The target was the transcription elongation factor GreAB, or possibly one domain of it.

Target sequence: MKQKLVRQITARLKQQLHTMNEAAKASTEASTGDEGKAEGKYDTRALEASYLAGAQAEQSKALAHSLHVFENLELDDFSPGDPIGPGALVETELDGEISYYLLTPCAGGISIDYELGELTTLSPEAPLYQNLLERSTGDILDDSGMMILEIS

Starting binder sequence: DLLERIKRLFENIEILLEKLEENPENPNDRIVLKYLYIKAKRLLEKAKEDGEDPEEAEEFEEELERLEYDFNYLEAEYEREKREEEEEERRRQ

Modelled complex:
């Protein structure tokens, strides 16, 4: 079950990487064309395009790393009664709405449709990732009122 | 796949029933249990509509009825204990 989610997220990462690579290619072409030469009062257009191309290339590198991790990712299953840990799929309720969180090693913030709501990946850098660790079914997070319904 | 999800849900219900038996005052466990029962009933109805293994679906329906009976028993005992505590408090006044 969770390997199906890993495959869906991997496909999303592949699409994001492709899109970012196309954008970086376009920005690089803009920065190296006639506008890429530092001449006159239009020098800032080529410089701005060069900064954008660099940022997009760096983001593409991060996406490629995340994609590599996910292509080799196997998530442990959690037994009933286990506390939340890395790799857990967590079903929650807040204000009548069901949300799902997958605790992943990287690539936080990816959202996909899932069952009764939206699934969002959480990486260790996310405050919610840290707040969910060690929680069990039935727990309520004090700061938000979020209730833990299932862990798998 | 659908019946496997129901099976895991039953395991979670069993764990929460044990927690509630040990600590009946915990309102969070009670709320989550009610949600899980509703979810289990809906998943089982879907499994029966899909026509997957009707023998296994009937076994799960029987198990769900047993689990629901256990929950209702714990709720009734909790309510009885609350009434007895209120009567004792009144007598001490």
């Amino acid at each position: 079950m969770k390997q199906k989610l890993v495959r869906q997220i991997t496909a999303r990462l592949k699409q994001q990487l492709h899109t970012m690579n196309e954008a970086a290619k376009a920005s690089t072409e803009a920065s190296t064309g006639d506008e890429g030469k530092a001449e006159g009062k239009y020098d800032t257009r080529a410089l701005e395009a060069s900064y954008l191309a660099g940022a997009q290339a760096e983001q593409s590198k991060a996406l490629a790393h995340s994609l590599h991790v996910f292509e080799n990712l196997e998530l442990d299953d959690f037994s009933p009664g286990d506390p939340i840990g890395p790799g857990a799929l967590v079903e929650t309720e807040l204000d009548g709405e069901i949300s799902y969180y997958l605790l992943t090693p990287c690539a936080g913030g990816i959202s996909i449709d899932y069952e009764l709501g939206e699934l969002t990946t959480l990486s260790p850098e996310a405050p919610l990732y840290q707040n969910l660790l060690e929680r069990s079914t039935g727990d309520i997070l004090d700061d938000s009122g979020m209730m833990i319904l299932e862990i798998s | 796949d659908l019946l496997e999800r129901i099976k895991r849900l039953f395991e979670n219900i069993e764990i929460l029933l044990e927690k509630l038996e040990e600590n009946p005052e915990n309102p969070n466990d009670r709320i989550v249990l009610k949600y899980l029962y509703i979810k289990a009933k809906r998943l089982l109805e879907k499994a029966k509509e899909d026509g997957e293994d009707p023998e296994e679906a009937e076994e799960f329906e029987e198990e769900l009825e047993r689990l629901e009976y256990d929950f209702n028993y714990l709720e009734a005992e909790y309510e009885r204990e609350k009434r007895e505590e209120e009567e004792e408090e009144r007598r001490r006044q």

All structures and binding outcomes here were computed, and none was measured experimentally.

## Step 1: positions 5, 32, 35 and 39

Together, p.Arg5Trp, p.Val32Ile, p.Tyr35Phe and p.Lys39Asn were predicted to leave the binder holding the target far less tightly. The variant could not be placed reliably, so only the old contacts offered clues. Arg5, on binder helix 1, had formed a salt bridge with target Glu115. On helix 2, Val32 had rested against target Met147 and Leu149, Tyr35 had hydrogen-bonded to target Glu91, and Lys39 had paired with target Glu91 and Glu150. Removing positive charges and a hydroxyl facing these glutamates plausibly did the damage. The starting design remained the template.

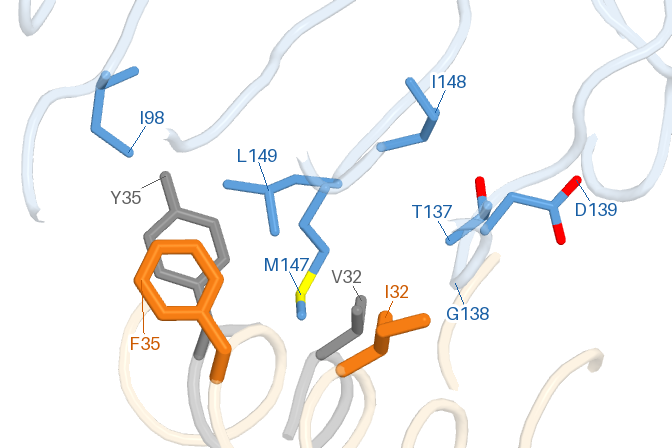
The p.Tyr35Phe and p.Val32Ile mutations overlaid on the earlier pose near target Ile98, Met147 and Leu149, with old side chains gray, new ones orange and target residues blue. In every panel, a dashed line is a polar contact in that particular model; the discussion ignores those that don't recur across predictions.

## Step 2: position 15

In the modelled complex, the p.Ile15Tyr variant was predicted to bind more favorably than the template. Ile15, on helix 1, had leaned on target Pro80, and the tyrosine reached Gly81 as well. A flat ring seemed well suited to covering this proline-glycine loop. Binder Asn12 also settled against target Glu150, and Lys39 gained a salt bridge to target Glu115. This variant became the template.

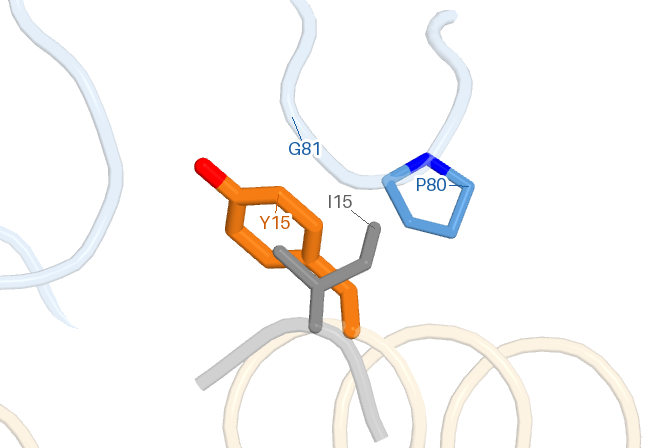
The p.Ile15Tyr mutation beside target Pro80 and Gly81.

## Step 3: positions 16 and 42

Scoring p.Leu16Met with p.Arg42Gln suggested better predicted binding. Met16, on helix 1, kept the leucine's contact with target Thr137. On helix 2, Arg42 had only grazed target Leu116, and the glutamine made no lasting contact. The flexible methionine may have fitted better, and binder Arg5 gained a salt bridge to target Glu91, but neither mutation could be credited alone. Both were carried forward.

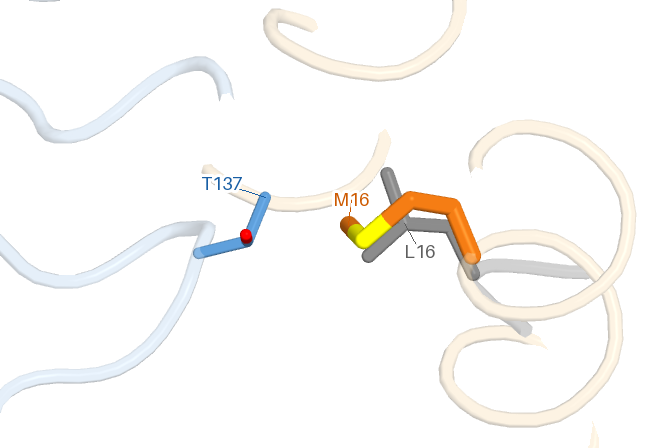
The p.Leu16Met mutation beside target Thr137.

## Step 4: position 5

For p.Arg5Ile, predicted binding was lower. Arg5 had touched target Met1 and formed salt bridges with Glu91, Glu115 and Glu150, whereas the isoleucine merely lay against Glu115. Binder Arg8 picked up bridges to target Glu115 and Glu150, and Val32 reached target Gly138, but Asn28 lost target Met147. In this template, the rearrangement apparently did not repay the lost charge, and the mutation was dropped.

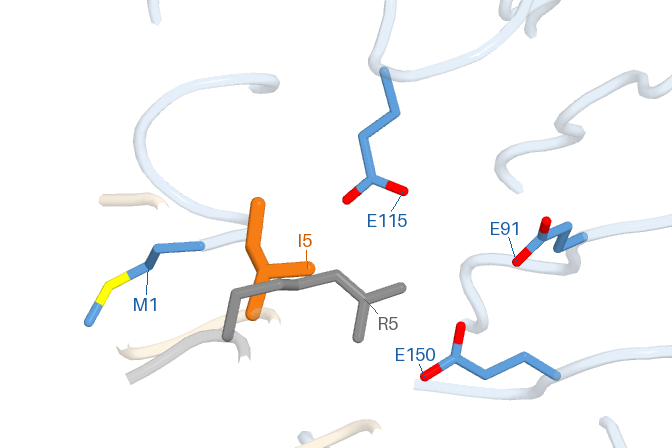
The p.Arg5Ile mutation among target Met1, Glu91, Glu115 and Glu150.

## Step 5: position 55

The p.Glu55Ala mutation was expected to leave binding about as tight as before. Neither side chain at this helix 3 position engaged the target. Binder Arg5 lost its bridge to target Glu91 without evident cost, and the template stood.

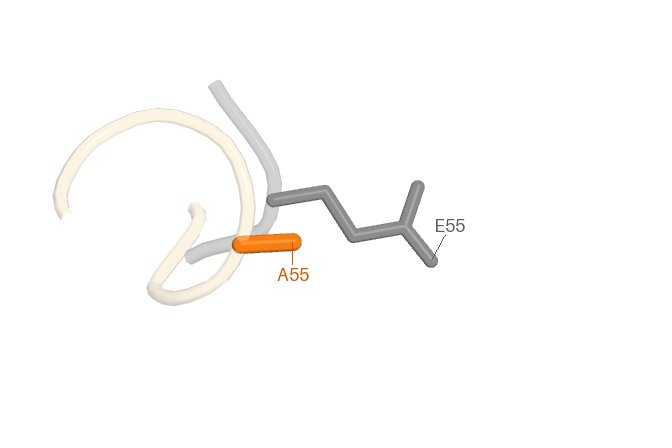
The p.Glu55Ala mutation, with no target residue close enough to draw.

## Step 6: positions 5, 9, 12 and 31

In simulations, the variant combining p.Arg5Ile, p.Leu9Thr, p.Asn12Thr and p.Ile31His was predicted to bind more favorably than the template. Ile5 again gave up the arginine's salt bridges, lying against target Met1 and Glu115. Further along helix 1, Thr9 hydrogen-bonded to target Glu150, which the leucine had only brushed, and Thr12 preserved the asparagine's bond to the same residue. On helix 2, His31 kept the isoleucine's contact with target Met147 and added a hydrogen bond to Glu93. Binder Lys39 also met target Leu116.

Since p.Arg5Ile alone had been unfavorable, its companions presumably compensated, perhaps by offering the target's carboxylates new hydrogen-bond donors. All four entered the template.

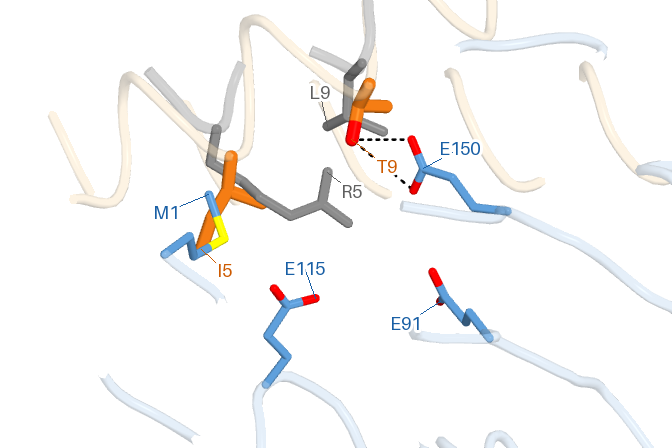
The p.Arg5Ile and p.Leu9Thr mutations near target Met1, Glu91, Glu115 and Glu150.

## Step 7: positions 1, 5 and 35

Scoring p.Asp1Asn, p.Ile5Glu and p.Tyr35Phe together pointed to much poorer predicted binding. Position 1, at the binder's tip, stayed clear of the target, but Glu5 put a negative charge beside target Glu115. Phe35, lacking the hydroxyl, lost the hydrogen bond to target Glu91 and the contact with Ile98, resting instead on Glu93 and Leu149. Binder His31 also lost its bond to target Glu93. Repulsion and missing hydrogen bonds could both have contributed, and the template was kept.

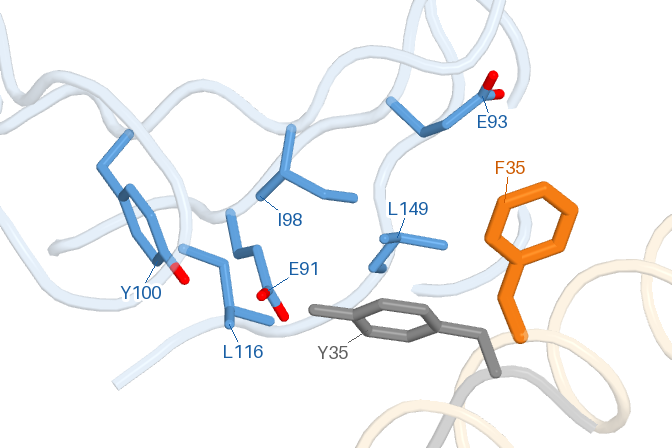
The p.Tyr35Phe mutation among target Glu91, Glu93, Ile98 and Leu149.

## Step 8: positions 8, 9 and 36

For p.Arg8Gln, p.Thr9Val and p.Leu36Phe together, predicted binding was far lower. No trustworthy arrangement of the complex emerged. All three original residues had met target Glu150: Arg8 through a salt bridge (it also paired with Glu115), Thr9 through its hydroxyl, and Leu36, on helix 2, through packing. Removing that charge and hydroxyl while adding a bulky ring probably left the glutamate poorly accommodated. None was retained.

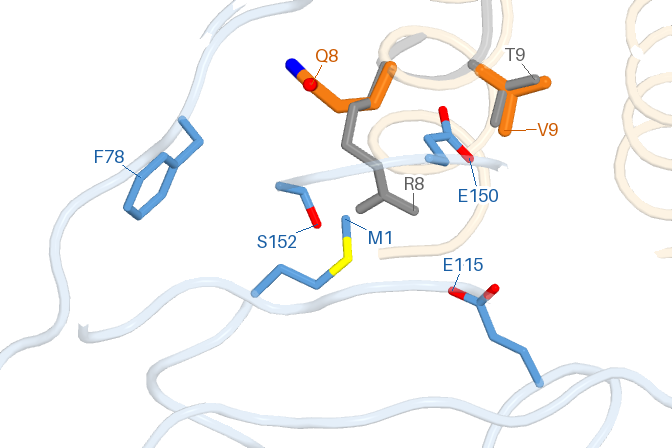
The p.Arg8Gln and p.Thr9Val mutations overlaid on the earlier pose near target Glu115, Glu150 and Ser152.

## Step 9: position 11

The p.Glu11Gln mutation left the binder's predicted grip much as it was. Both side chains only skimmed target Pro80 from helix 1, so the charge seemed to matter little. The template did not change.

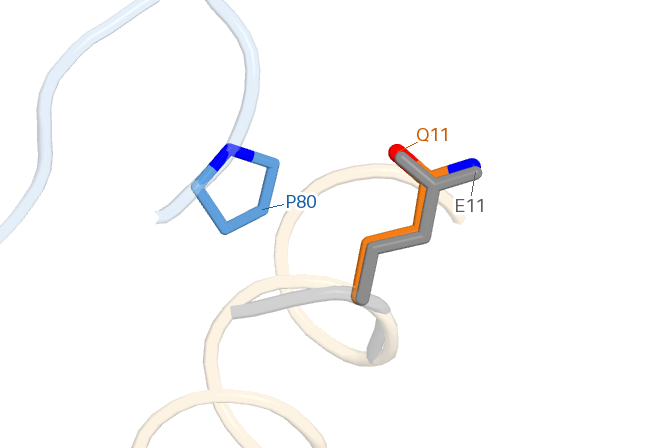
The p.Glu11Gln mutation beside target Pro80.

## Step 10: position 52

In simulations, the p.Glu52Leu variant was predicted to bind about as favorably as the template. This binder loop position made no persistent contact with the target in either form, and the leucine was not adopted.

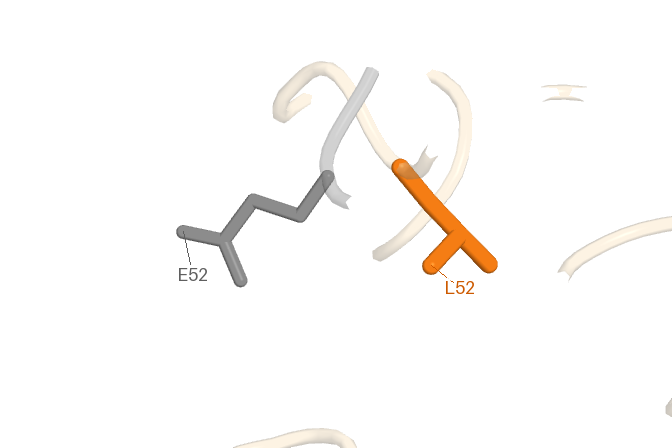
The p.Glu52Leu mutation, with no target residue in range.

## Step 11: positions 29, 36 and 91

Scoring p.Asp29Tyr, p.Leu36Asn and p.Arg91Thr together suggested an improvement in modelled binding. On helix 2, Tyr29 settled against target Gly138, which the aspartate had scarcely reached. Asn36 exchanged the leucine's contact with target Glu150 for a hydrogen bond to the backbone of Leu149, a strand residue. Binder position 91, on helix 3, remained out of contact. The helix 2 mutations were thus the likelier contributors, apparently outweighing the loss of binder Lys19's hydrogen bond to the target Thr137 backbone. All three joined the template.

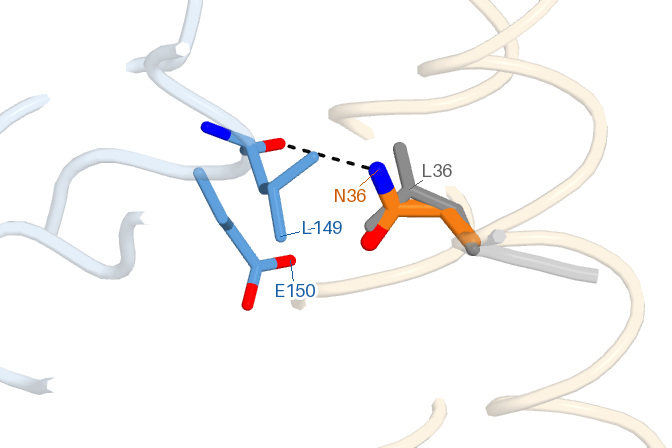
The p.Leu36Asn mutation beside target Leu149 and Glu150.

## Step 12: position 46

For p.Lys46Arg, computed binding was essentially steady. The swap preserved the charge at a helix 2 position where neither residue engaged the target. Lysine stayed in the template.

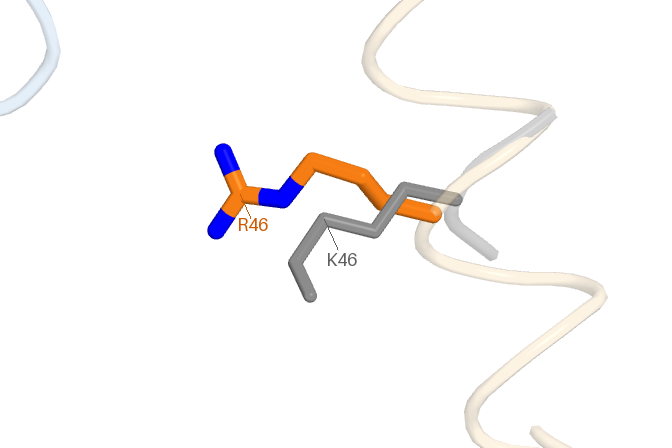
The p.Lys46Arg mutation, with no target residue nearby.

## Step 13: positions 18 and 46

Combining p.Glu18Gly with p.Lys46Arg was expected to leave binding about as tight. Neither position held on to the target before or after. Glycine tends to destabilize helices, but no penalty was evident here on helix 1. The template was unchanged.

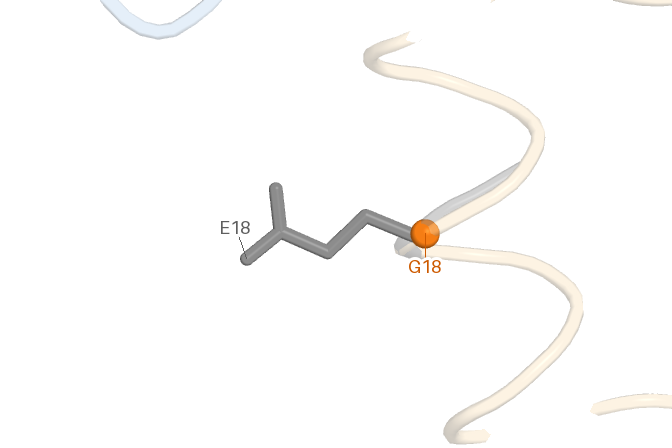
The p.Glu18Gly mutation, with no target residue close enough to show.

## Step 14: positions 12, 15 and 29

In simulations, the variant carrying p.Thr12Glu, p.Tyr15Val and p.Tyr29Phe was predicted to bind far less favorably than the template. Glu12 lost the threonine's hydrogen bond to target Glu150 and touched Pro80 instead, as might be expected of an acid placed near another acid. Binder Thr9 lost its bond to target Glu150 too. Val15 reached only target Pro80, where the tyrosine had also covered Gly81 and Thr137. Phe29 still met target Gly138, which made the helix 1 mutations the stronger suspects. A new hydrogen bond from binder Asn28 to the target Gly138 backbone evidently did not compensate, and the variant was discarded.

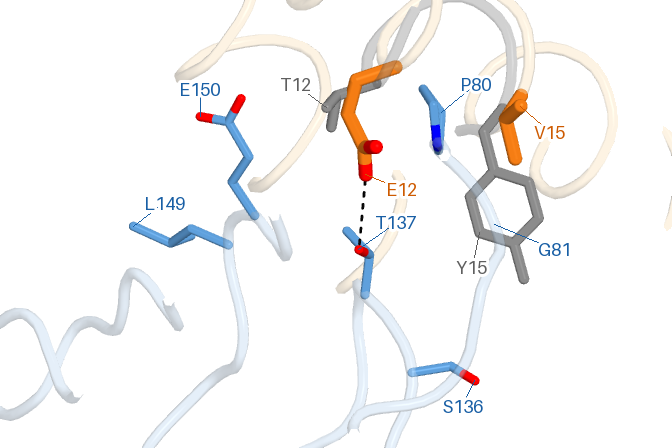
The p.Thr12Glu and p.Tyr15Val mutations near target Pro80, Gly81, Thr137 and Glu150.

## Step 15: position 27

Scoring p.Pro27Ser indicated practically no change in predicted binding. Neither residue, at the start of helix 2, made lasting contact with the target, and the template kept its proline.

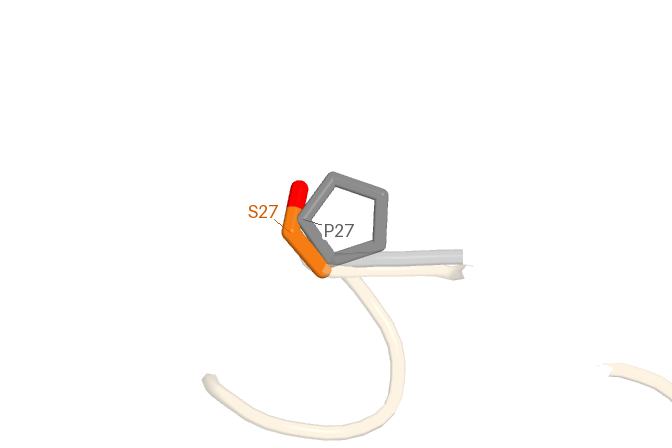
The p.Pro27Ser mutation, with no target residue within reach.

## Step 16: positions 5, 11, 15 and 32

For p.Ile5Ala, p.Glu11Arg, p.Tyr15Phe and p.Val32Ala together, predicted binding was lower. Arg11 still touched target Pro80, and Phe15 covered target Pro80, Gly81 and Thr137 as the tyrosine had. Ala5, however, no longer reached target Glu115, and Ala32 only brushed the hydrophobic surface of target Met147 and Leu149 that valine had filled. Lost packing at the alanines was the simplest explanation, though it was not isolated. The template stood.

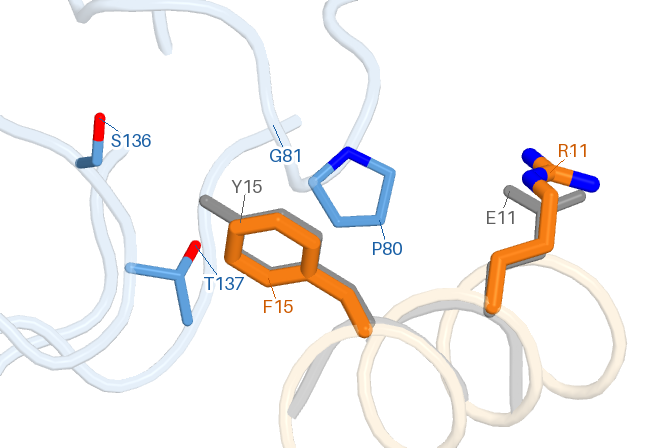
The p.Tyr15Phe and p.Glu11Arg mutations near target Pro80, Gly81 and Thr137.

## Step 17: positions 11 and 52

Together, p.Glu11Gln and p.Glu52Leu were predicted to leave the binder holding on about as tightly, as each had been separately. Gln11 lay against target Pro80 like the glutamate, and loop position 52 stayed out of contact. Neither was carried forward.

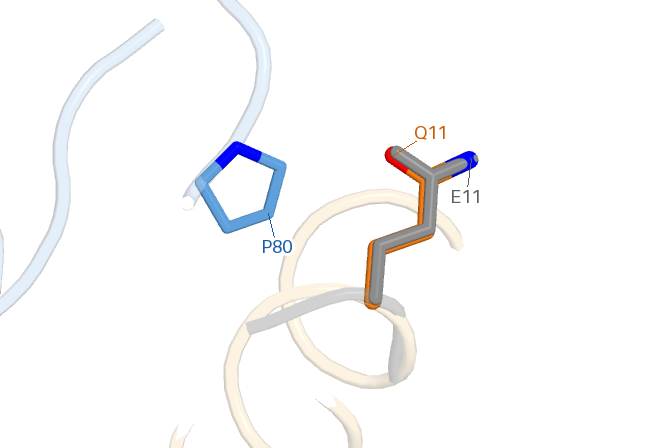
The p.Glu11Gln mutation next to target Pro80.

## Step 18: positions 88 and 92

In the modelled complex, the variant with p.Glu88Asp and p.Arg92Glu bound about as favorably as the template. Both positions lay at the end of helix 3 without engaging the target, which presumably made even a charge reversal harmless. The template was retained.

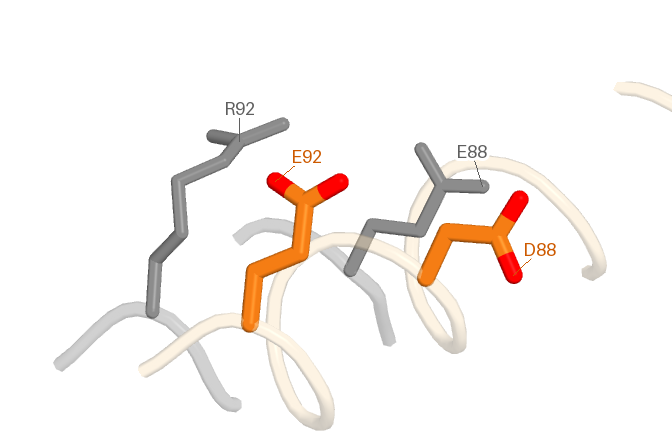
The p.Glu88Asp and p.Arg92Glu mutations, with no target residue near enough to draw.

## What the target wanted

The best design was the one from step 11, which accumulated the mutations of steps 2, 3, 6 and 11. It was predicted to bind far better than the starting design, with a confidently modelled interface.

Final binder sequence: DLLEIIKRTFETIEYMLEKLEENPENPNYRHVLKYNYIKAKQLLEKAKEDGEDPEEAEEFEEELERLEYDFNYLEAEYEREKREEEEEERTRQ

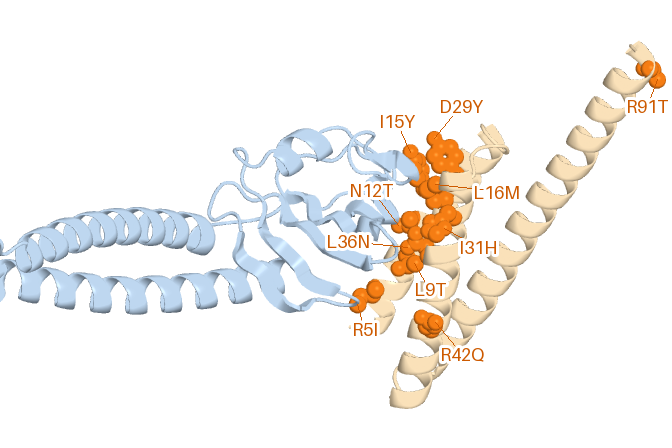
The whole final complex, with the target pale blue, the binder pale orange and side chains that differ from the start as orange spheres.

The predictions favored a binder whose first two helices met the target's glutamates with positive charges and hydrogen-bond donors. Binder Arg8 and Lys39 paired with target Glu115 and Glu150, and Lys39 also with Glu91. Binder Thr9 and Thr12 bonded to target Glu150, His31 to Glu93, and Tyr35 to Glu91, while Asn36 reached the target Leu149 backbone.

Around this polar network, the models favored close packing. An aromatic ring at binder position 15 covered target Pro80 and Gly81, the best-supported gain because it was tested alone. Binder Met16 met target Thr137, Tyr29 met Gly138, and Asn28 met Ile140 and Met147. Binder Val32 and the Tyr35 ring covered the hydrophobic strand surface of target Ile98, Met147 and Leu149. At position 5, arginine was preferred to isoleucine in isolation, although isoleucine served alongside the other step 6 mutations.

The predictions argued against acids at binder positions 5 and 12, against stripping the charge or hydroxyl from 8, 9, 35 and 39, and against small side chains at 5, 15 and 32, though these warnings came from combined mutations. Changing only position 11 or sites away from the interface made little predicted difference.